# Mutational analysis of a minibinder against a Mug135-like protein

The target is the Mug135-like C-terminal domain-containing protein of Laccaria amethystina LaAM-08-1.

Target sequence: MNTVVDPAWFQAAIQPLQNEVQQLSRDIRGGIMPDLKRLMNESRGDGTVVVFDIVPFTDGSDPTQPPNNLPPLHSVNAIENLNGLQIAAYFNGYGIVPPVGANTVATNCLQKDTLKQLVGACP

Starting binder sequence: MSELERALEEAEELQRRAERLYREFRRAARGREGDGRVRRITRRFRALFREIRALIALVRELIREARQ

Predicted complex (target, then binder):
Amino acid sequence: MNTVVDPAWFQAAIQPLQNEVQQLSRDIRGGIMPDLKRLMNESRGDGTVVVFDIVPFTDGSDPTQPPNNLPPLHSVNAIENLNGLQIAAYFNGYGIVPPVGANTVATNCLQKDTLKQLVGACP
Amino acid sequence: MSELERALEEAEELQRRAERLYREFRRAARGREGDGRVRRITRRFRALFREIRALIALVRELIREARQ
């Protein structure tokens, strides 16, 4: 038996475990956690009595923290107050192609309604 | 809820696999604890365990939130 530790063997054995841990972390932070927060928000009406939890982006990041720095969507009113750049950034973070309506007003309304669904604010 | 419970089981299984590999390493490294390569591998295991513990803590927090 080799009594000398073989660093390359142990480094190679650690790597698959690290990869699996990282994959599980991505699945939880970018999949399960957004689904849970959305589900919790569905019971909170318009968010004025119990505020909405922040729904993480699909990469697991917090929309309200750097580098995203977006307004927190704690209520329906917060969604209604978003400007066009903020709306586009939210759609990008959630990985959704923004819907387009017949005109600018219709597009804005449609996009805000879609964001309500994406954070669990059932209309 | 069952997805969170499944995620916890997966994280705990990864912890057990890491622990088994670490025990193998410790047996192989017996008497060589001062070796630079042994120290480097030990640091990799510590980092791996920190990640696993943080993940288990996160999942347990999410389970707690889901039960509210």
């Amino acid at each position: 038996m080799n009594t000398v530790v073989d660093p390359a063997w142990f480094q190679a054995a650690i790597q698959p475990l690290q990869n699996e841990v990282q994959q599980l972390s991505r699945d939880i932070r970018g999949g399960i956690m957004p689904d849970l927060k959305r589900l919790m928000n569905e019971s909170r009406g318009d968010g004025t009595v119990v505020v909405f939890d922040i729904v993480p982006f699909t990469d697991g990041s917090d929309p309200t923290q750097p580098p995203n720095n977006l307004p927190p969507l704690h209520s329906v009113n917060a969604i209604e107050n978003l400007n066009g750049l903020q709306i586009a950034a939210y759609f990008n973070g959630y990985g959704i192609v923004p819907p387009v309506g017949a005109n600018t007003v219709a597009t804005n309304c449609l996009q805000k309604d879609t964001l309500k669904q994406l954070v669990g604010a059932c209309p | 809820m069952s997805e969170l419970e499944r995620a916890l089981e997966e994280a705990e299984e990864l912890q057990r696999r890491a622990e088994r590999l670490y025990r193998e390493f410790r047996r192989a490294a017996r008497g060589r604890e001062g070796d630079g390569r042994v120290r480097r591998i030990t640091r990799r295991f510590r980092a791996l365990f920190r990640e696993i513990r943080a993940l288990i803590a996160l999942v347990r927090e999410l389970i707690r939130e889901a039960r509210q």

All structures and effects on binding described here are computed, and none has been measured.

## Step 1. E10Q+F25D

Both mutations lie in the binder's first helix, where E10 rests against target L24 and F25 against target F10. The E10Q+F25D variant is predicted to gain affinity and becomes the current lead.

Q10 keeps the contact with target L24, whereas D25 only grazes target W9. Binder L21 and A28 lose target F10, binder L14 gains target L17, and binder R44 trades a hydrogen bond to the backbone of target Q11 for a salt bridge with target D6. A neutral amide may suit a neighbouring leucine better than a carboxylate does, but neither mutation can be credited alone.

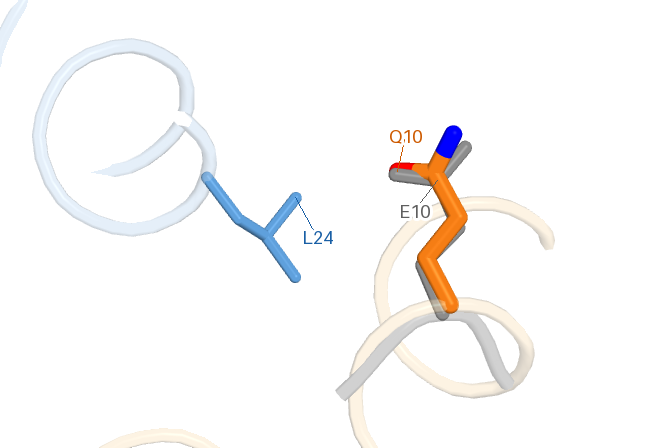
E10Q beside target L24, with the old side chain in gray, the new one in orange and the target in blue. These views use one predicted model apiece and draw its polar contacts as dashes; some don't hold up in repeat predictions, and the text doesn't count them.

## Step 2. F45L+I52L

In the binder's second helix, F45 lies against target F10 and I14, and I52 against target V21. Owing to F45L+I52L, the complex is predicted to weaken, so the lead stands.

Neither leucine holds a stable contact, and the binder shifts on the target. Both replacements are hydrophobic, which suggests that size or shape also matters at one or both positions.

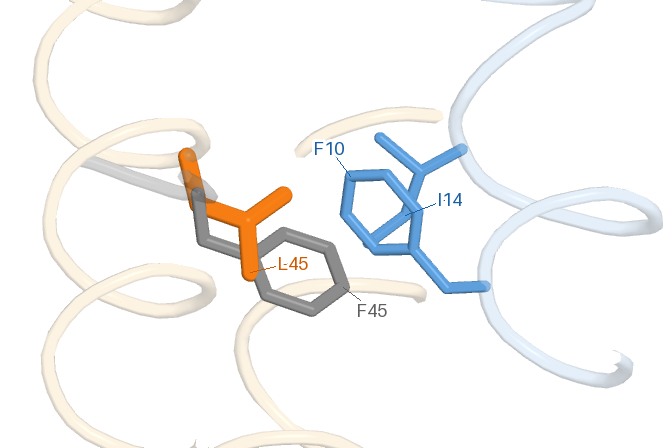
F45L with target F10 and I14.

## Step 3. A7F+D25F

Two phenylalanines enter the binder's first helix, replacing A7, which meets target I28, and D25, which brushes target W9. In terms of predicted binding, A7F+D25F makes the binder inferior to the current lead, and both mutations are dropped.

The binder docks differently, with F7 on target P7, W9 and F10, and F25 on target I28. The two positions have effectively exchanged ends of the site, perhaps because a ring cannot fit where the alanine sat.

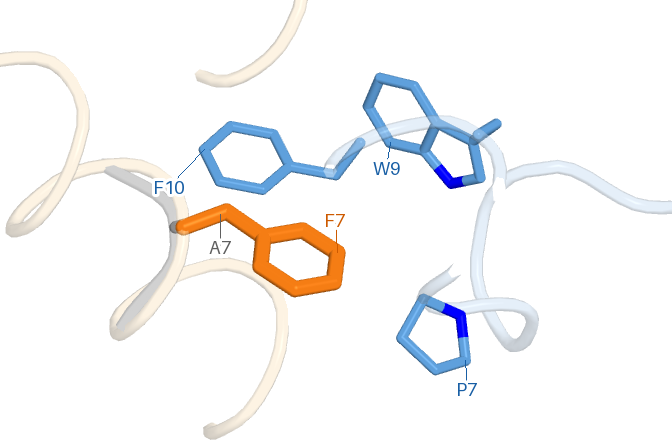
A7F with target P7, W9 and F10, the old binder superposed on the new pose.

## Step 4. Q10E+D25N+F45Y+L55V

Binder Q10 contacts target L24, D25 skims target W9, F45 covers target F10 and I14, and L55 sits among target L24, S25 and I28. The Q10E+D25N+F45Y+L55V mutant is expected to bind about as well as the current lead, which is retained.

E10 and Y45 keep their predecessors' partners, and N25 lightly touches target V5 and F10. The shorter V55 no longer reaches target I28, while binder R44 exchanges its salt bridge with target D6 for a hydrogen bond to target Q11. Keeping an aromatic ring at binder position 45 may preserve packing that leucine does not, although opposing effects could cancel here.

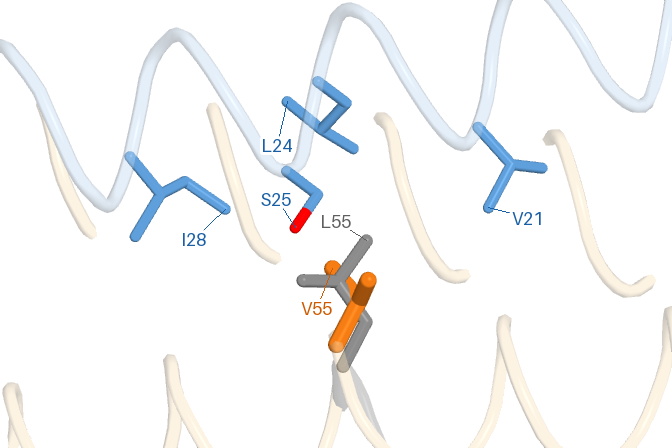
L55V with target V21, L24, S25 and I28.

## Step 5. R40L+L58V

On the binder's second helix, R40 makes glancing contact with target N2, V5 and D6, and L58 leans on target I28 and R29. The R40L+L58V variant loses predicted affinity and is set aside.

L40 has no lasting partner, and V58 only just reaches target I28, R29 and M33. Binder E51 gains target V21, but the salt bridge from binder R44 to target D6 disappears. Looser packing by valine and less positive charge near target D6 are both plausible causes.

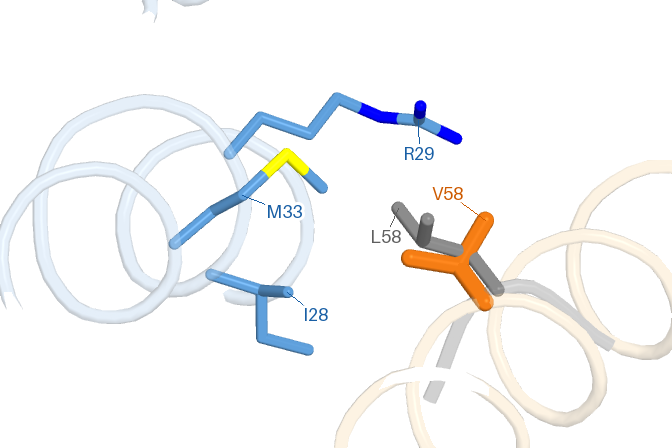
L58V with target I28, R29 and M33.

## Step 6. L4V+L55F+V59L+E65V

Binder L4 contacts target I32, L55 contacts target L24, S25 and I28, and V59 also meets target I28. Binder E65 forms a salt bridge with target K37, touches target M40 and lies near the similarly charged target D53. Owing to L4V+L55F+V59L+E65V, the modelled complex weakens greatly, and the lead is unchanged.

The variant cannot be placed reliably, so its contacts are unknown. Enlarging two side chains around target I28 may crowd the interface, and valine at binder position 65 cannot form a salt bridge.

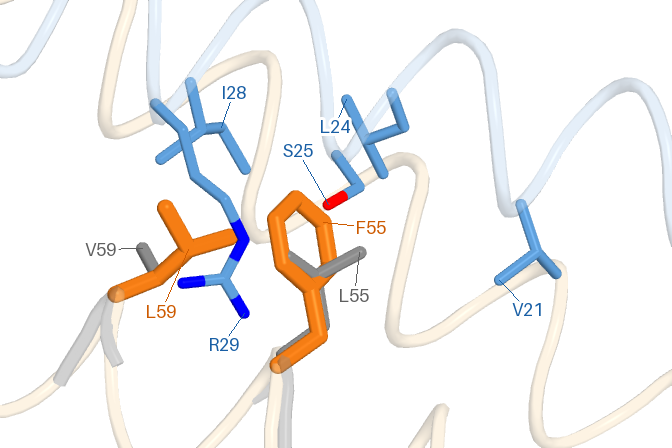
L55F+V59L with target V21, L24, S25, I28 and R29, the variant superposed on the earlier design's pose.

## Step 7. E3A+L58R

Binder E3, at the start of the first helix, lies against target I32, and binder L58 against target I28 and R29. In terms of predicted binding, E3A+L58R makes the binder far inferior to the current lead, and the pair is discarded.

No dependable binding geometry emerges to explain the loss. One possibility is that arginine places a positive charge beside target R29 while depriving target I28 of a hydrophobic partner.

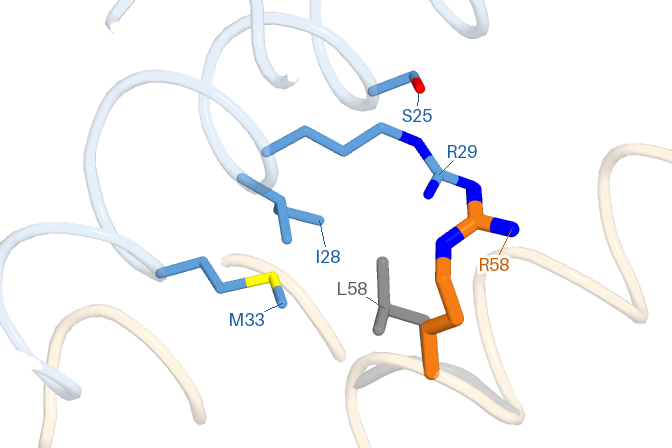
L58R with target S25, I28, R29 and M33, the variant superposed on the earlier design's pose.

## Step 8. L4W+R40I+I52F+L62V

Binder L4 meets target I32, I52 meets target V21, and L62 meets target M33 and L36, while R40 skirts target N2, V5 and D6. The L4W+R40I+I52F+L62V mutant is expected to bind far less avidly than the current lead and is not kept.

Its position on the target is uncertain. Two bulky rings could hold the helices off the target, and valine may be too short at binder position 62, but these effects cannot be separated.

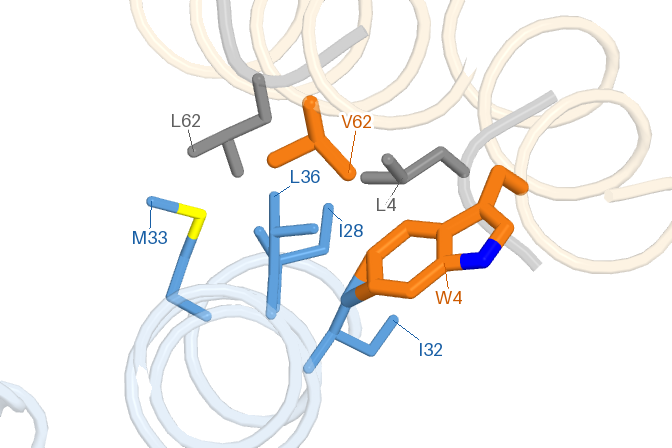
L62V+L4W with target I28, I32, M33 and L36.

## Step 9. R40I+L62I

Isoleucine replaces both binder R40, loosely adjacent to target N2, V5 and D6, and binder L62, seated on target M33 and L36. The R40I+L62I variant suffers a large loss of predicted affinity, leaving the lead in place.

There is no trustworthy pose to inspect. Isoleucine branches closer to the backbone than leucine and may fit poorly at binder position 62. However, every replacement of binder R40 so far accompanies a loss, so that arginine could matter more than its faint contacts imply.

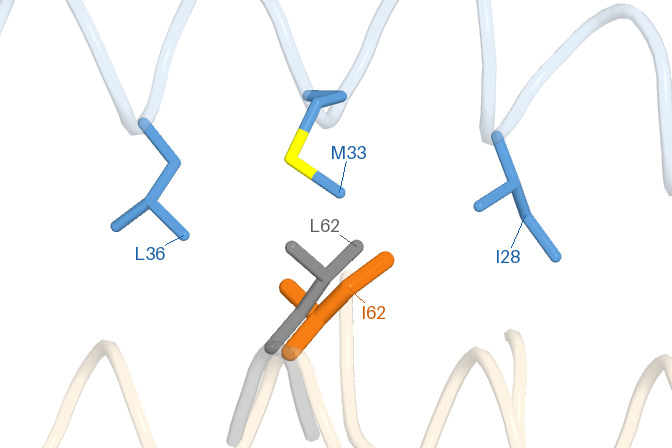
L62I with target I28, M33 and L36.

## Step 10. A11E+L58I

Binder A11, in the first helix, just reaches target L24, and binder L58 contacts target I28 and R29. Owing to A11E+L58I, the complex is predicted to weaken sharply, and neither mutation is adopted.

The docking is too uncertain to assign contacts. Glutamate may bury a charge beside target L24, or branching near the backbone may be unfavorable at binder position 58, as step 5 also allows.

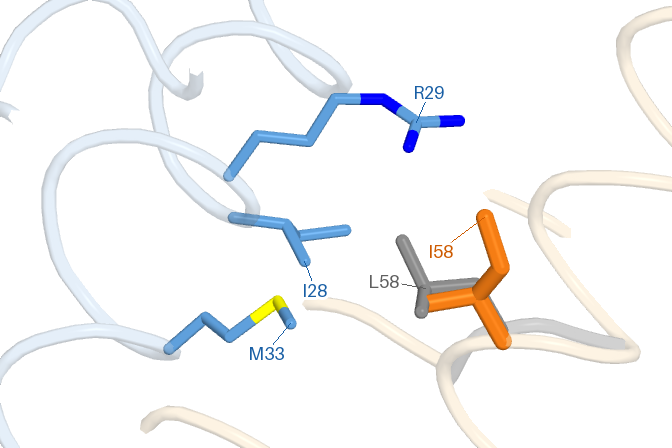
L58I with target I28, R29 and M33, the variant superposed on the earlier design's pose.

## Step 11. E3A+D25F+R32H+R37Q

Binder E3 touches target I32 and D25 grazes target W9. Neither R32, in the binder's loop, nor R37, in its second helix, has a consistent partner. In terms of predicted binding, E3A+D25F+R32H+R37Q makes the binder superior to the current lead, and all four mutations are carried forward.

F25 settles on target F10, as binder L21 and A28 do once more. Q37 meets target P7 and binder I41 gains target Q11, while A3 scarcely reaches target I32 and H32 remains unengaged. Binder L14 loses target L17, and binder R44 its salt bridge with target D6.

The rebuilt hydrophobic cluster around target F10 plausibly contributes, although step 1 improves while losing it, so F25 cannot take sole credit. The presence of E3A here points to L58R as the likelier liability in step 7.

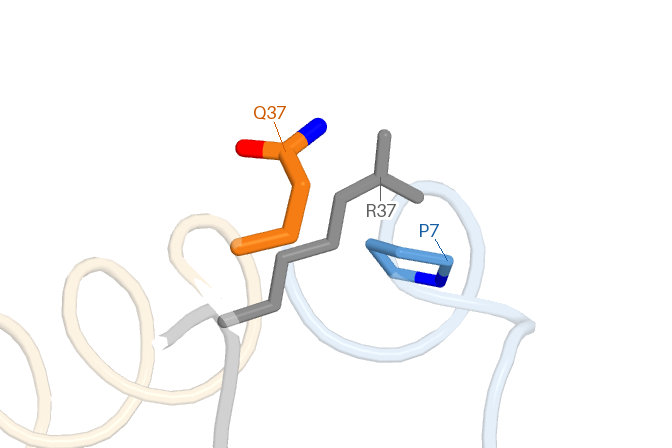
R37Q with target P7.

## Step 12. L14K+R17S+L55S+E65L

Binder L14 lies on target E20 and V21, and R17 touches target L17 and forms a salt bridge with target E20. Binder L55 covers target L24, S25 and I28, and E65 pairs with target K37 beside target M40. The L14K+R17S+L55S+E65L mutant is expected to bind much less avidly than the current lead and is rejected.

K14 takes over the salt bridge with target E20 and contacts target L17 and V21, while S17 retains only target L17. S55 barely reaches target S25 and I28, and L65 merely brushes target K37. Binder V38 gains target V5, but A7 loses target I28. Thinner packing around target I28 and the missing charge partner for target K37 are likely costs.

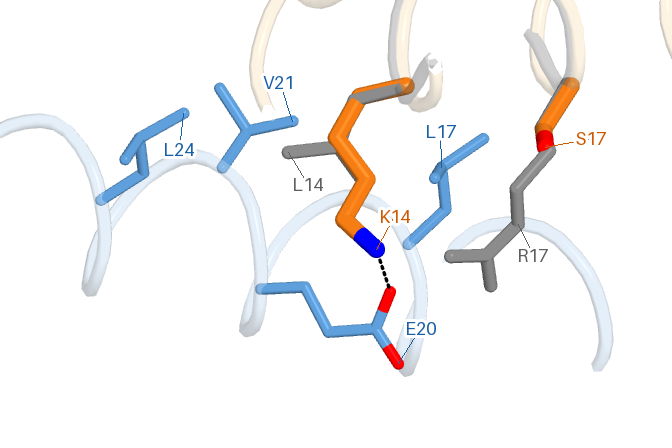
L14K+R17S with target L17, E20, V21 and L24.

## Step 13. R17L+E51P

Binder R17 engages target L17 and E20, and binder E51, midway along the second helix, touches target V21. The R17L+E51P variant loses much of its predicted affinity, so the lead remains.

In a different pose, binder L17 contacts target V21 and binder P51 contacts target L17. Proline lacks the backbone hydrogen that a helix needs and probably distorts this one, while leucine cannot pair with the charge of target E20.

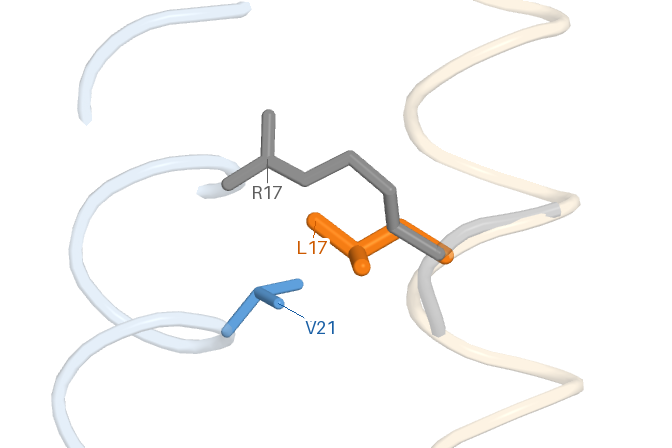
R17L with target V21, the old binder superposed on the new pose.

## Step 14. A3I+A18N

Two alanines of the binder's first helix make marginal contacts, A3 with target I32 and A18 with target L17. With A3I+A18N, the complex is predicted to stay about as stable as before, and the lead is not replaced.

Both larger side chains now rest against those partners, and binder L14 also gains target L17. The added contacts do not explain the unchanged outcome.

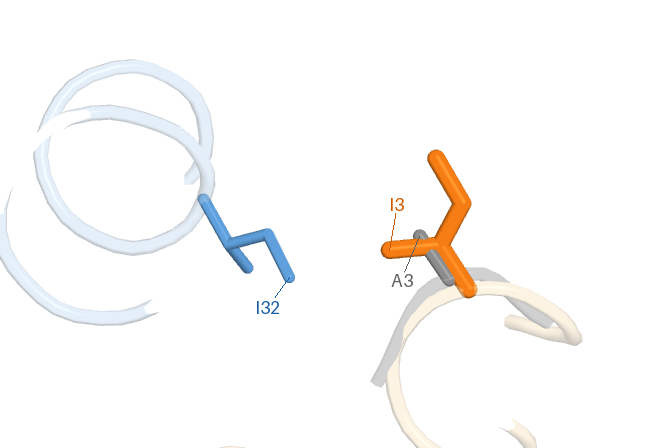
A3I with target I32.

## Step 15. E24R+L55V

Binder E24, in the first helix, sits at the fringe of target M1, W9 and F10, while binder L55 contacts target L24, S25 and I28. In terms of modelled binding, E24R+L55V makes the binder greatly inferior to the current lead, and it goes no further.

The binder relocates: R24 meets target L17 and forms a salt bridge with target E20, and V55 skims target I28, I32, M33 and L36. Because L55V is tolerated in step 4, the charge reversal is the stronger suspect, although the backgrounds differ.

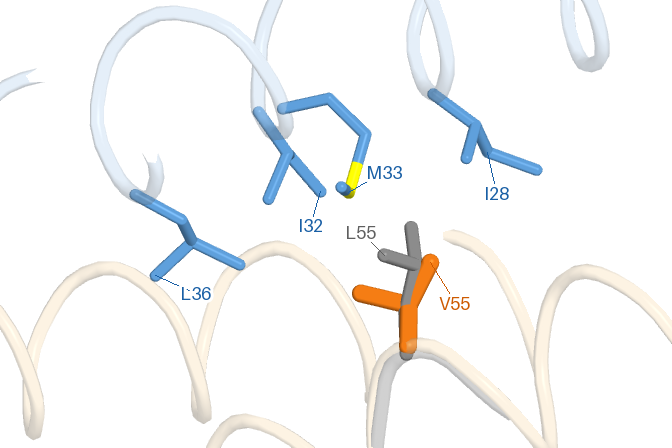
L55V with target I28, I32, M33 and L36, the old binder superposed on the new pose.

## Step 16. A28S+L55Y

Binder A28 abuts target F10, and binder L55 occupies the patch formed by target L24, S25 and I28. The A28S+L55Y mutant is predicted to bind far less avidly than the current lead and is abandoned.

In the rearranged complex, S28 touches target M33 and hydrogen bonds to target K37, while Y55 lies on target A13 and I14. Like phenylalanine in step 6, tyrosine may be too large for the original patch, though a hydroxyl beside target F10 could also be unfavorable.

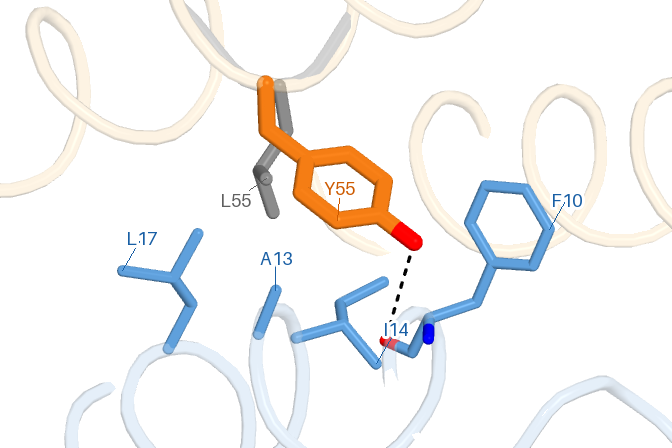
L55Y with target F10, A13, I14 and L17, the old binder superposed on the new pose.

## Step 17. A7F+Q37R

Binder A7 faces target I28, and binder Q37 rests on target P7. The A7F+Q37R variant shows a large drop in computed affinity and is not retained.

The pose changes, bringing F7 onto target V5, P7, W9 and F10, and R37 onto target I32 and into a salt bridge with target D35. F7 finds the same patch in step 3, which strengthens the inference that a ring here favors another orientation.

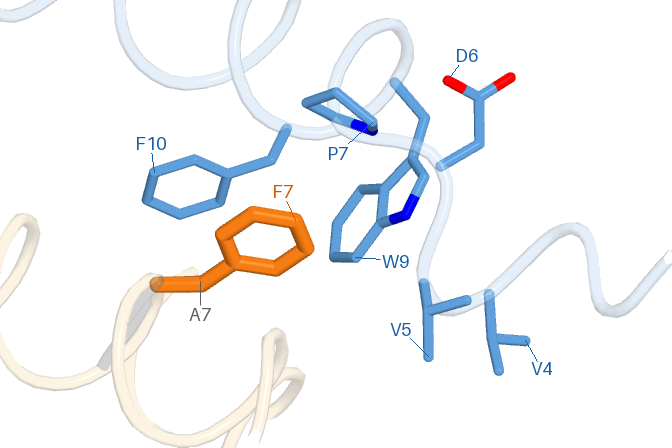
A7F with target V4, V5, D6, P7, W9 and F10, the old binder superposed on the new pose.

## Step 18. A3M+I52Q+L62A+E65D

Binder A3 grazes target I32, I52 contacts target V21, L62 covers target M33 and L36, and E65 engages target K37 and M40. Owing to A3M+I52Q+L62A+E65D, the complex is expected to weaken severely, and the lead holds.

The binder sits differently, with M3 on target P7, Q52 faintly touching target L17, A62 faintly touching target V5, and D65 without a stable partner. Removing two hydrophobic anchors and shortening the acidic side chain probably undermines the original arrangement.

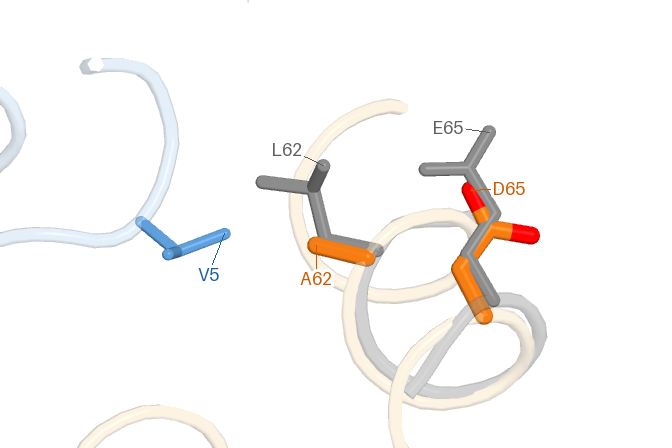
L62A+E65D with target V5, the old binder superposed on the new pose.

## Step 19. R17K+L48I

Binder R17 touches target L17 and pairs with target E20, while binder L48, in the second helix, contacts target L17, Q18 and V21. The R17K+L48I mutant is expected to bind much as the current lead does, and does not displace it.

K17 preserves the salt bridge but loses target L17, and I48 loses target V21. Binder L14 gains target L24, A18 gains target L17, and E51 hydrogen bonds to target S25. Conserved charge and these small adjustments may offset the lost packing.

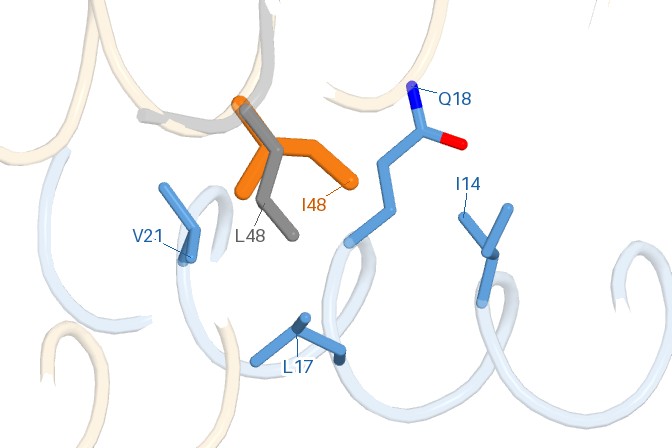
L48I with target I14, L17, Q18 and V21.

## The final design and the target's preferences

The best design is that of step 11, which differs from the start by E3A+E10Q+R32H+R37Q. It is predicted to bind far better than the starting binder, and its interface is modelled with confidence.

Final binder sequence: MSALERALEQAEELQRRAERLYREFRRAARGHEGDGQVRRITRRFRALFREIRALIALVRELIREARQ

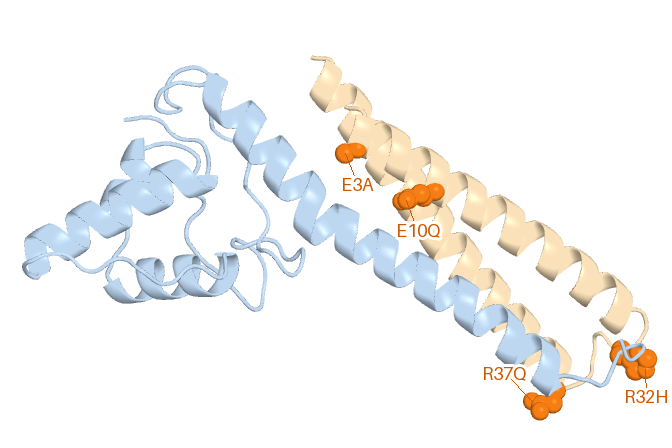
The final complex, with the target in pale blue, the binder in pale orange and side chains that differ from the start as orange spheres.

The predictions favor a long hydrophobic face built from both binder helices, although no step isolates a single mutation. At one end, binder L21, F25, A28 and I41 surround target F10, and an aromatic residue at binder position 45 covers target I14. Aliphatic binder residues L14, L48 and I52 meet target V21. Farther along, a small residue at binder position 7 and medium aliphatic ones at 55, 58 and 59 enclose target I28, while binder L4 covers target I32 and L62 covers target M33 and L36.

Among polar binder residues, the predictions favor arginine or lysine at 17 opposite target E20, glutamate at 65 opposite target K37, and R44, which hydrogen bonds to target Q11, Q15 and Q18. Glutamines at binder positions 10 and 37 accompany gains, without proof that either is needed.

The binder changes that accompany predicted losses are aromatic rings at 7 or 55, proline within the second helix, polar residues at 52, 55 or 58, charge reversal at 24, and replacement of R40, L58 or L62. Even exchanges between similar hydrophobic residues can coincide with a loss, so the predictions favor matching side-chain shape as well as chemistry.